# Reshaping a nanobody against FliN/FliY

The target is the flagellar motor switch protein FliN/FliY of the Rhizobium/Agrobacterium group, or possibly one domain of it: MLTPGALGRGVSQLGSMPYAALMALHPDIAAFARALRDLEAHLRTHGAPSWAQEIARCADLVEQSDYYGVVRFFGLFGGMGSLSDLVLQRDGRIFSRENEELQAFITRSYSLAEELRRDQP

The starting binder is a nanobody: EVQLVESGGGLVQPGGSLRLSCAASGVTFDNYIMGWFRQAPGKGREFVATHLSKPFGDRTNYADSVKGRFTISRDNAGNSVYLQMNSLRAEDTAVYYCLFDPLNLDGPPSEGDYWGQGTQVTVSS

The site is largely helical. Target Y68 lies against binder I33, F37, T50, L99 and D101, while target R9 and R72 offer positive charges. Target G75, F77 and G78 offer backbone hydrogen bonds to binder K54.

Numbering runs sequentially along each chain, without an antibody scheme. Every structure and binding outcome here is computed, and none comes from a measurement. Each mutant is compared with its parent, the best design so far.

## 1. P108->V and Y114->R

In the binder's CDR3 loop, P108 grazes target S50, and Y114 has no lasting target contact. What happens with P108->V and Y114->R together?

Predicted binding is far weaker, and the mutant cannot be placed reliably on the target. Losing proline's rigidity or tyrosine's bulk may unsettle the loop, but the two effects cannot be separated.

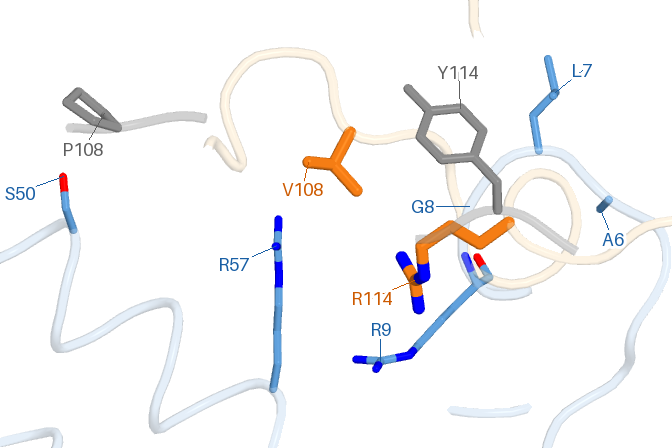
P108->V and Y114->R on the parent's pose near target R9, S50 and R57, with old side chains gray, new ones orange and target residues blue. Only one of the repeated predictions is pictured each time, with dashes for its possible hydrogen bonds; the text goes by what most predictions agree on, which may be fewer bonds.

## 2. N104->G

Binder N104, in CDR3, only brushes target E54. How does N104->G, which removes the side chain, fare?

Predicted affinity decreases sharply, and no dependable binding arrangement emerges. So light a contact hardly explains this, though glycine may make the loop too flexible.

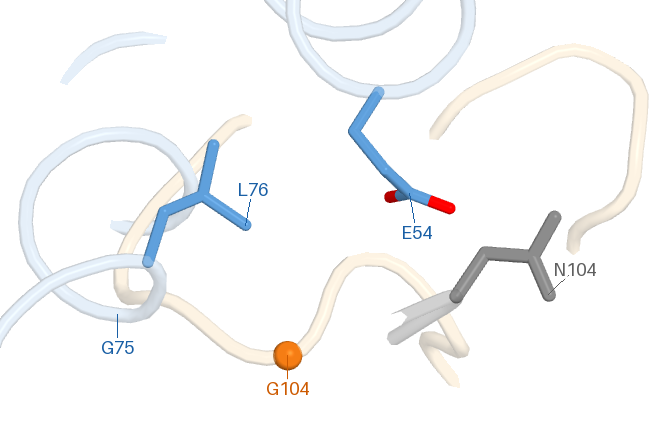
N104->G on the parent's pose, with target E54, G75 and L76.

## 3. D106->G

Binder D106, also in CDR3, has no regular partner on the target. Does D106->G make a difference?

Predicted affinity is much lower, and the binder's position becomes uncertain. No lost contact accounts for this, so the aspartate may support the loop's shape in this parent.

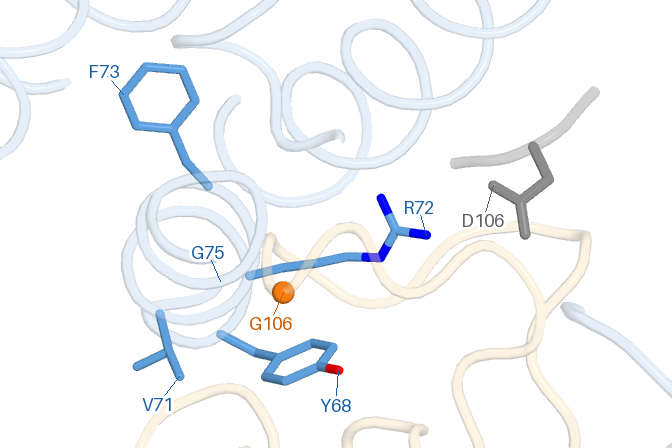
D106->G on the parent's pose, with target Y68, R72 and G75.

## 4. D101->V

In CDR3, binder D101 forms salt bridges with target R9 and R72, hydrogen-bonds to Y68, and rests against Y68 and R72. What does the nonpolar replacement D101->V do?

It makes predicted binding far weaker, leaving no trustworthy complex. Valine's side chain can form neither salt bridges nor hydrogen bonds, which probably contributes.

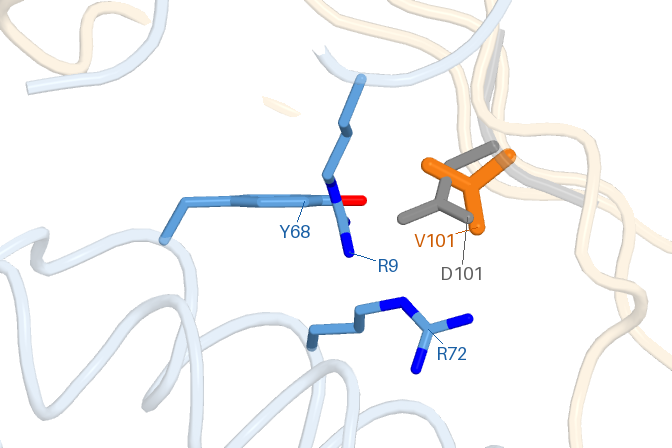
D101->V on the parent's pose, with target R9, Y68 and R72.

## 5. N104->R

Binder N104 lies at the edge of negatively charged target E54. What comes of adding a positive charge with N104->R?

Predicted affinity decreases greatly, and the docking is unresolved. Since both glycine and arginine do poorly, asparagine's size and backbone preferences may matter more than an opposite charge.

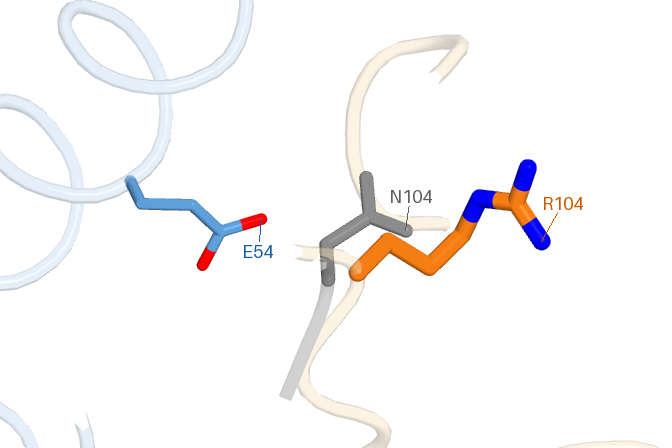
N104->R beside target E54.

## 6. D101->E

D101->E keeps the binder's charge facing target R9, Y68 and R72 but adds one carbon. How does the longer reach play out?

Predicted binding is much weaker, with no clear placement. Charge alone appears insufficient, and the acidic group probably has to sit where aspartate holds it.

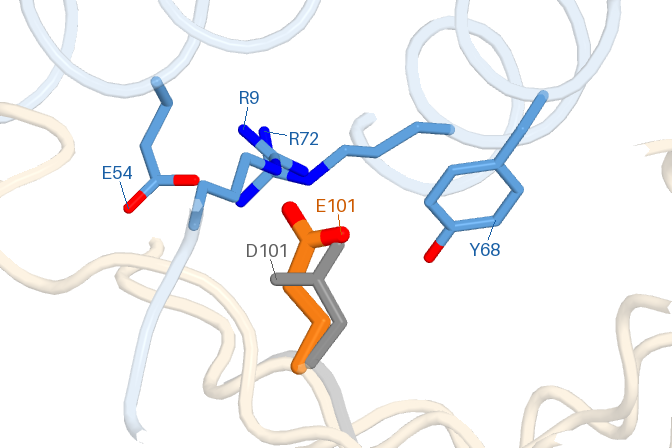
D101->E on the parent's pose, with target R9, E54, Y68 and R72.

## 7. I33->T

Binder I33, in CDR1, leans on target Y68 and R72. What follows from I33->T, which is similarly branched but smaller and more polar?

Predicted affinity is far lower, and the complex is poorly defined. The tyrosine ring and arginine's carbon chain likely favor isoleucine's larger nonpolar surface.

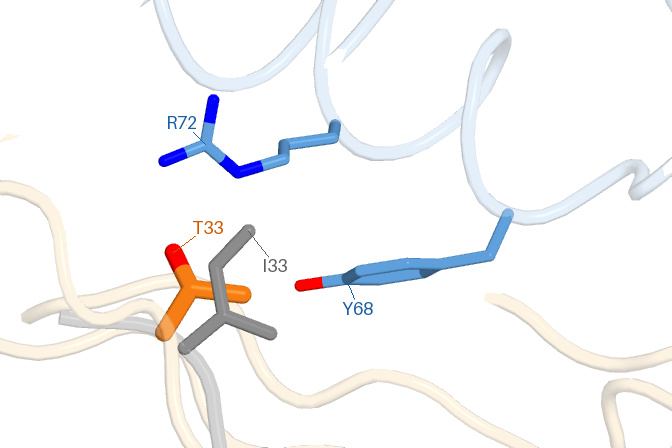
I33->T on the parent's pose, with target Y68 and R72.

## 8. D106->G and D113->E

Binder D106 has no steady partner, while D113, also in CDR3, lies against target R9 in a salt bridge. How do D106->G and D113->E behave together?

Predicted affinity increases, and this mutant becomes the parent. G106 skims target W51 and G81, and E113 lightly meets G8, R9, G10 and L61. The binder shifts, bringing its T50 against target V71 and P109 against Q53, while its K54 loses hydrogen bonds to the F77 and G78 backbone.

Only E113 distinguishes this mutant from that of trial 3, so glutamate helps when G106 is present, perhaps because its length permits the shift. Its effect without G106 is untested.

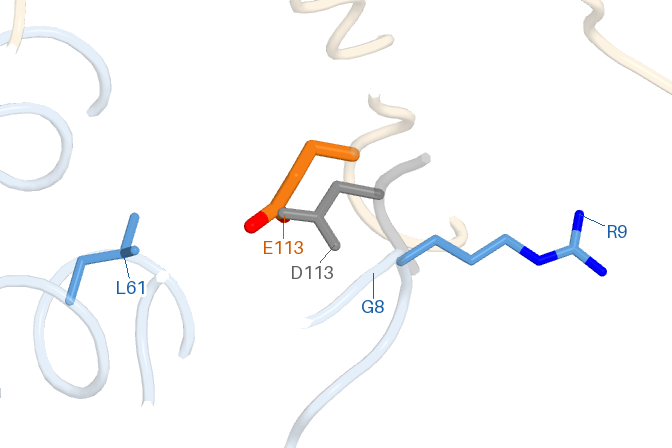
D113->E with target G8, R9 and L61.

## 9. L103->R and E113->D

In the binder's CDR3, L103 sits against target R72 and G75, and E113 grazes the region around R9. Where do L103->R and the reversal E113->D lead?

Predicted binding is far weaker, without a credible fit. The new arginine may repel target R72. However, the reversal also recreates trial 3's unfavorable pairing of G106 with D113, so neither replacement can be singled out.

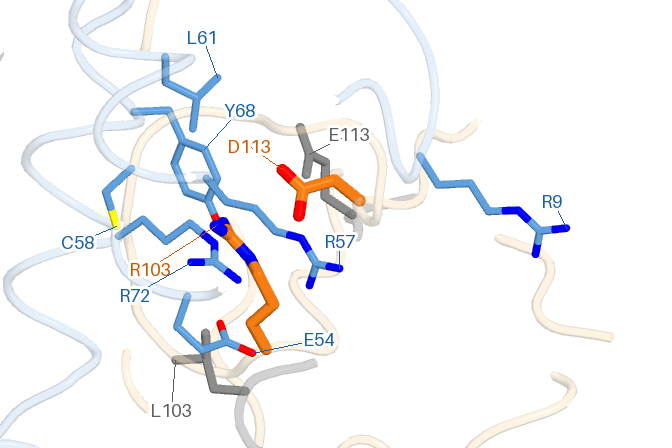
L103->R and E113->D on the parent's pose, with target R9, E54, L61 and R72.

## 10. G57->I

Binder G57, in CDR2, makes no consistent target contact. What is the effect of adding a side chain through G57->I?

Predicted binding is stronger, and I57 is carried forward. It settles against target G78, binder L52 meets G75, and K54 gains hydrogen bonds to the G75 and F77 backbone. Binder F56, R59 and P109 give up contacts with target G79, F77 and Q53, respectively. Glycines leave the target's backbone exposed, and isoleucine plausibly covers this surface and helps seat CDR2.

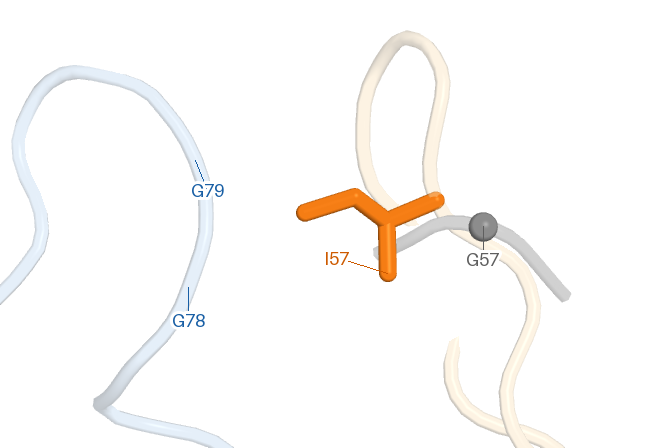
G57->I with target G78 and G79.

## 11. D101->Y

Binder D101 now lies against target Y68 and R72, keeping its hydrogen bond to the first and salt bridge to the second. How does the aromatic replacement D101->Y compare?

Predicted affinity decreases steeply, and no reliable orientation is found. Tyrosine removes the charge and probably crowds a position that also disfavors valine and glutamate.

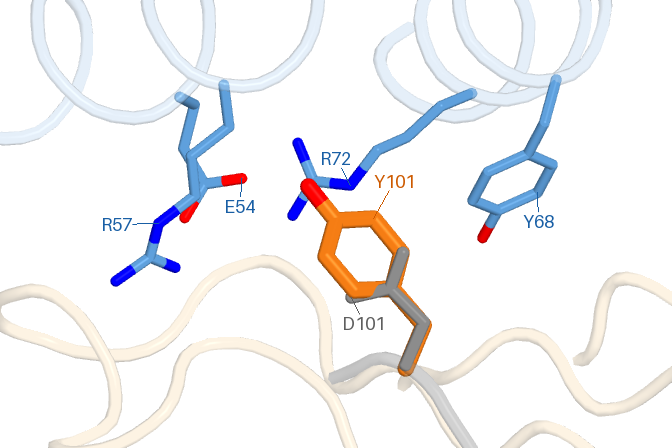
D101->Y on the parent's pose, with target E54, R57, Y68 and R72.

## 12. L52->K

Binder L52, in CDR2, rests on target G75. What does the long, charged side chain of L52->K bring?

Predicted affinity is much lower, with the binding geometry in doubt. Burying a charge against this uncharged patch of helix is likely costly.

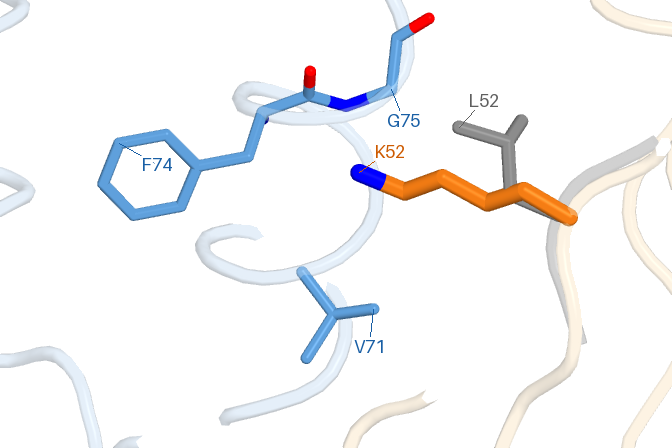
L52->K on the parent's pose, with target V71, F74 and G75.

## 13. I57->H

Binder I57 covers target G78. What changes when I57->H puts a polar ring there?

Predicted binding becomes far weaker. H57 finds no lasting contact, and the binder moves, losing L52's contact with target G75 and K54's hydrogen bonds to the G75 and F77 backbone. These contacts arrive with I57 and leave with it, suggesting that isoleucine positions its neighbors.

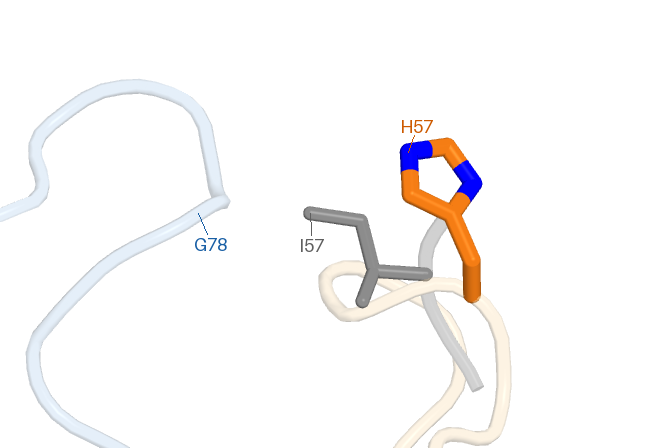
I57->H near target G78, with the parent laid onto the mutant's pose.

## 14. S53->N

Binder S53 sits between L52 and K54 in CDR2, without a steady target contact. Does S53->N matter?

Predicted affinity is higher, so this mutant becomes the parent. N53 has no regular target partner either, and the contacts do not explain the gain. An effect on loop shape is possible.

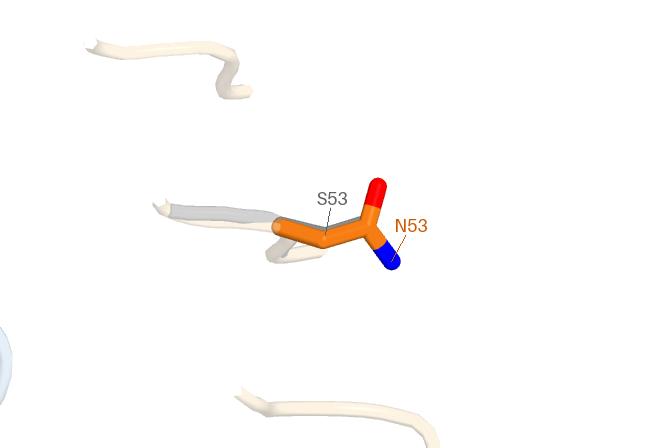
S53->N, with the parent laid onto the mutant's pose and no target residue close enough to draw.

## 15. D101->E and S110->P

In the binder's CDR3, D101 engages target Y68 and R72, while S110 brushes Q53 and E54. What results from pairing D101->E with S110->P?

Predicted affinity is far lower, and the interface cannot be modelled with confidence. This agrees with glutamate's earlier result, although proline may also distort the loop.

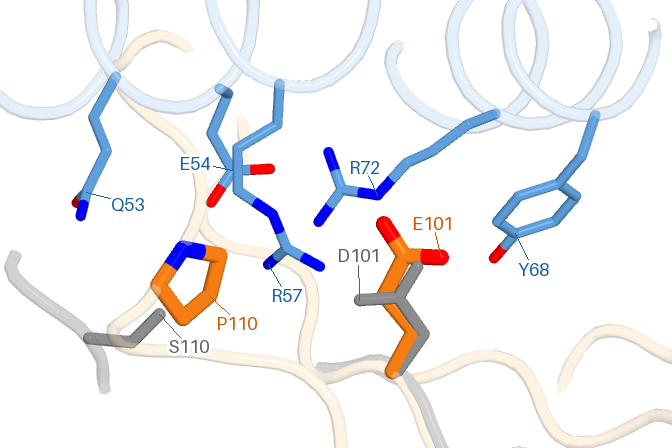
D101->E and S110->P on the parent's pose, with target Q53, E54, Y68 and R72.

## 16. L52->P and D101->E

Binder L52 contacts target G75, and binder D101 holds target Y68 and R72. How does a mutant with L52->P and D101->E fare?

Its predicted binding is much weaker, and its placement is unsettled. Glutamate may again fit poorly and proline may bend CDR2, but their shares are unknown.

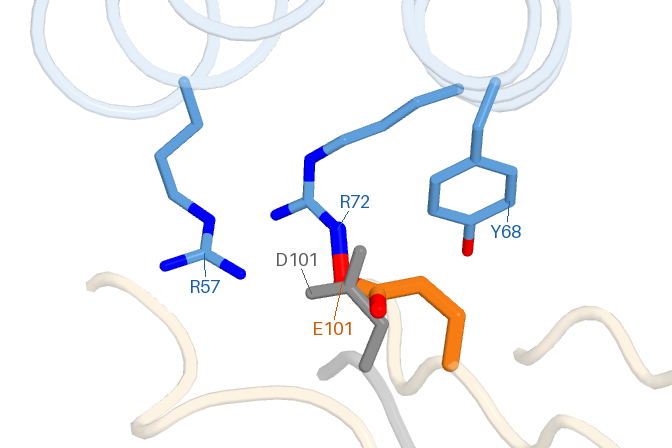
D101->E with target R57, Y68 and R72.

## What the predictions favor

The best design comes from trial 14 and carries S53->N, G57->I, D106->G and D113->E: EVQLVESGGGLVQPGGSLRLSCAASGVTFDNYIMGWFRQAPGKGREFVATHLNKPFIDRTNYADSVKGRFTISRDNAGNSVYLQMNSLRAEDTAVYYCLFDPLNLGGPPSEGEYWGQGTQVTVSS

Its predicted binding is far stronger than the starting design's, and its interface is modelled with confidence.

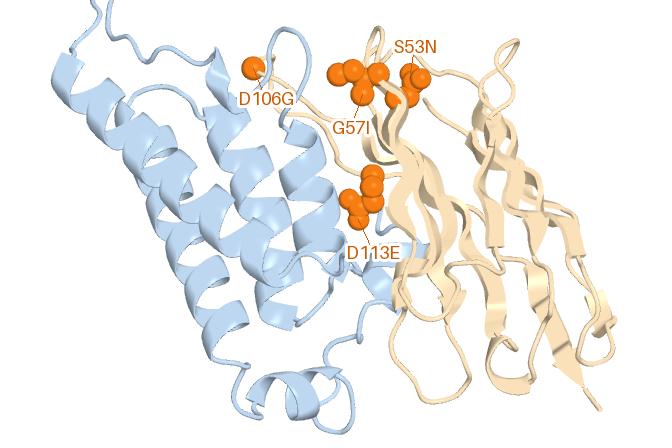
The final complex, with the target pale blue, the binder pale orange and side chains that differ from the start as orange spheres.

The predictions favor a nonpolar cradle for target Y67, Y68 and V71, built largely from binder I33, F37, F47 and L99, though only I33 is tested. Beside it, they favor a short acid at binder 101, pairing with target R72 and hydrogen-bonding to Y68.

Along target G75 to G78, they favor hydrophobic side chains at binder 52 and 57, with K54 bonding to the exposed backbone. In CDR3, L103 and L105 cover target R72, G75, W51 and L76, while the binder's backbone bonds to target S50, E54 and R72. Asparagine is preferred at binder 53 and 104, as is E113 alongside G106.

The predictions argue against replacing binder D101, putting polar side chains at 33, 52 or 57, or assuming that a loop residue with little target contact is free to change.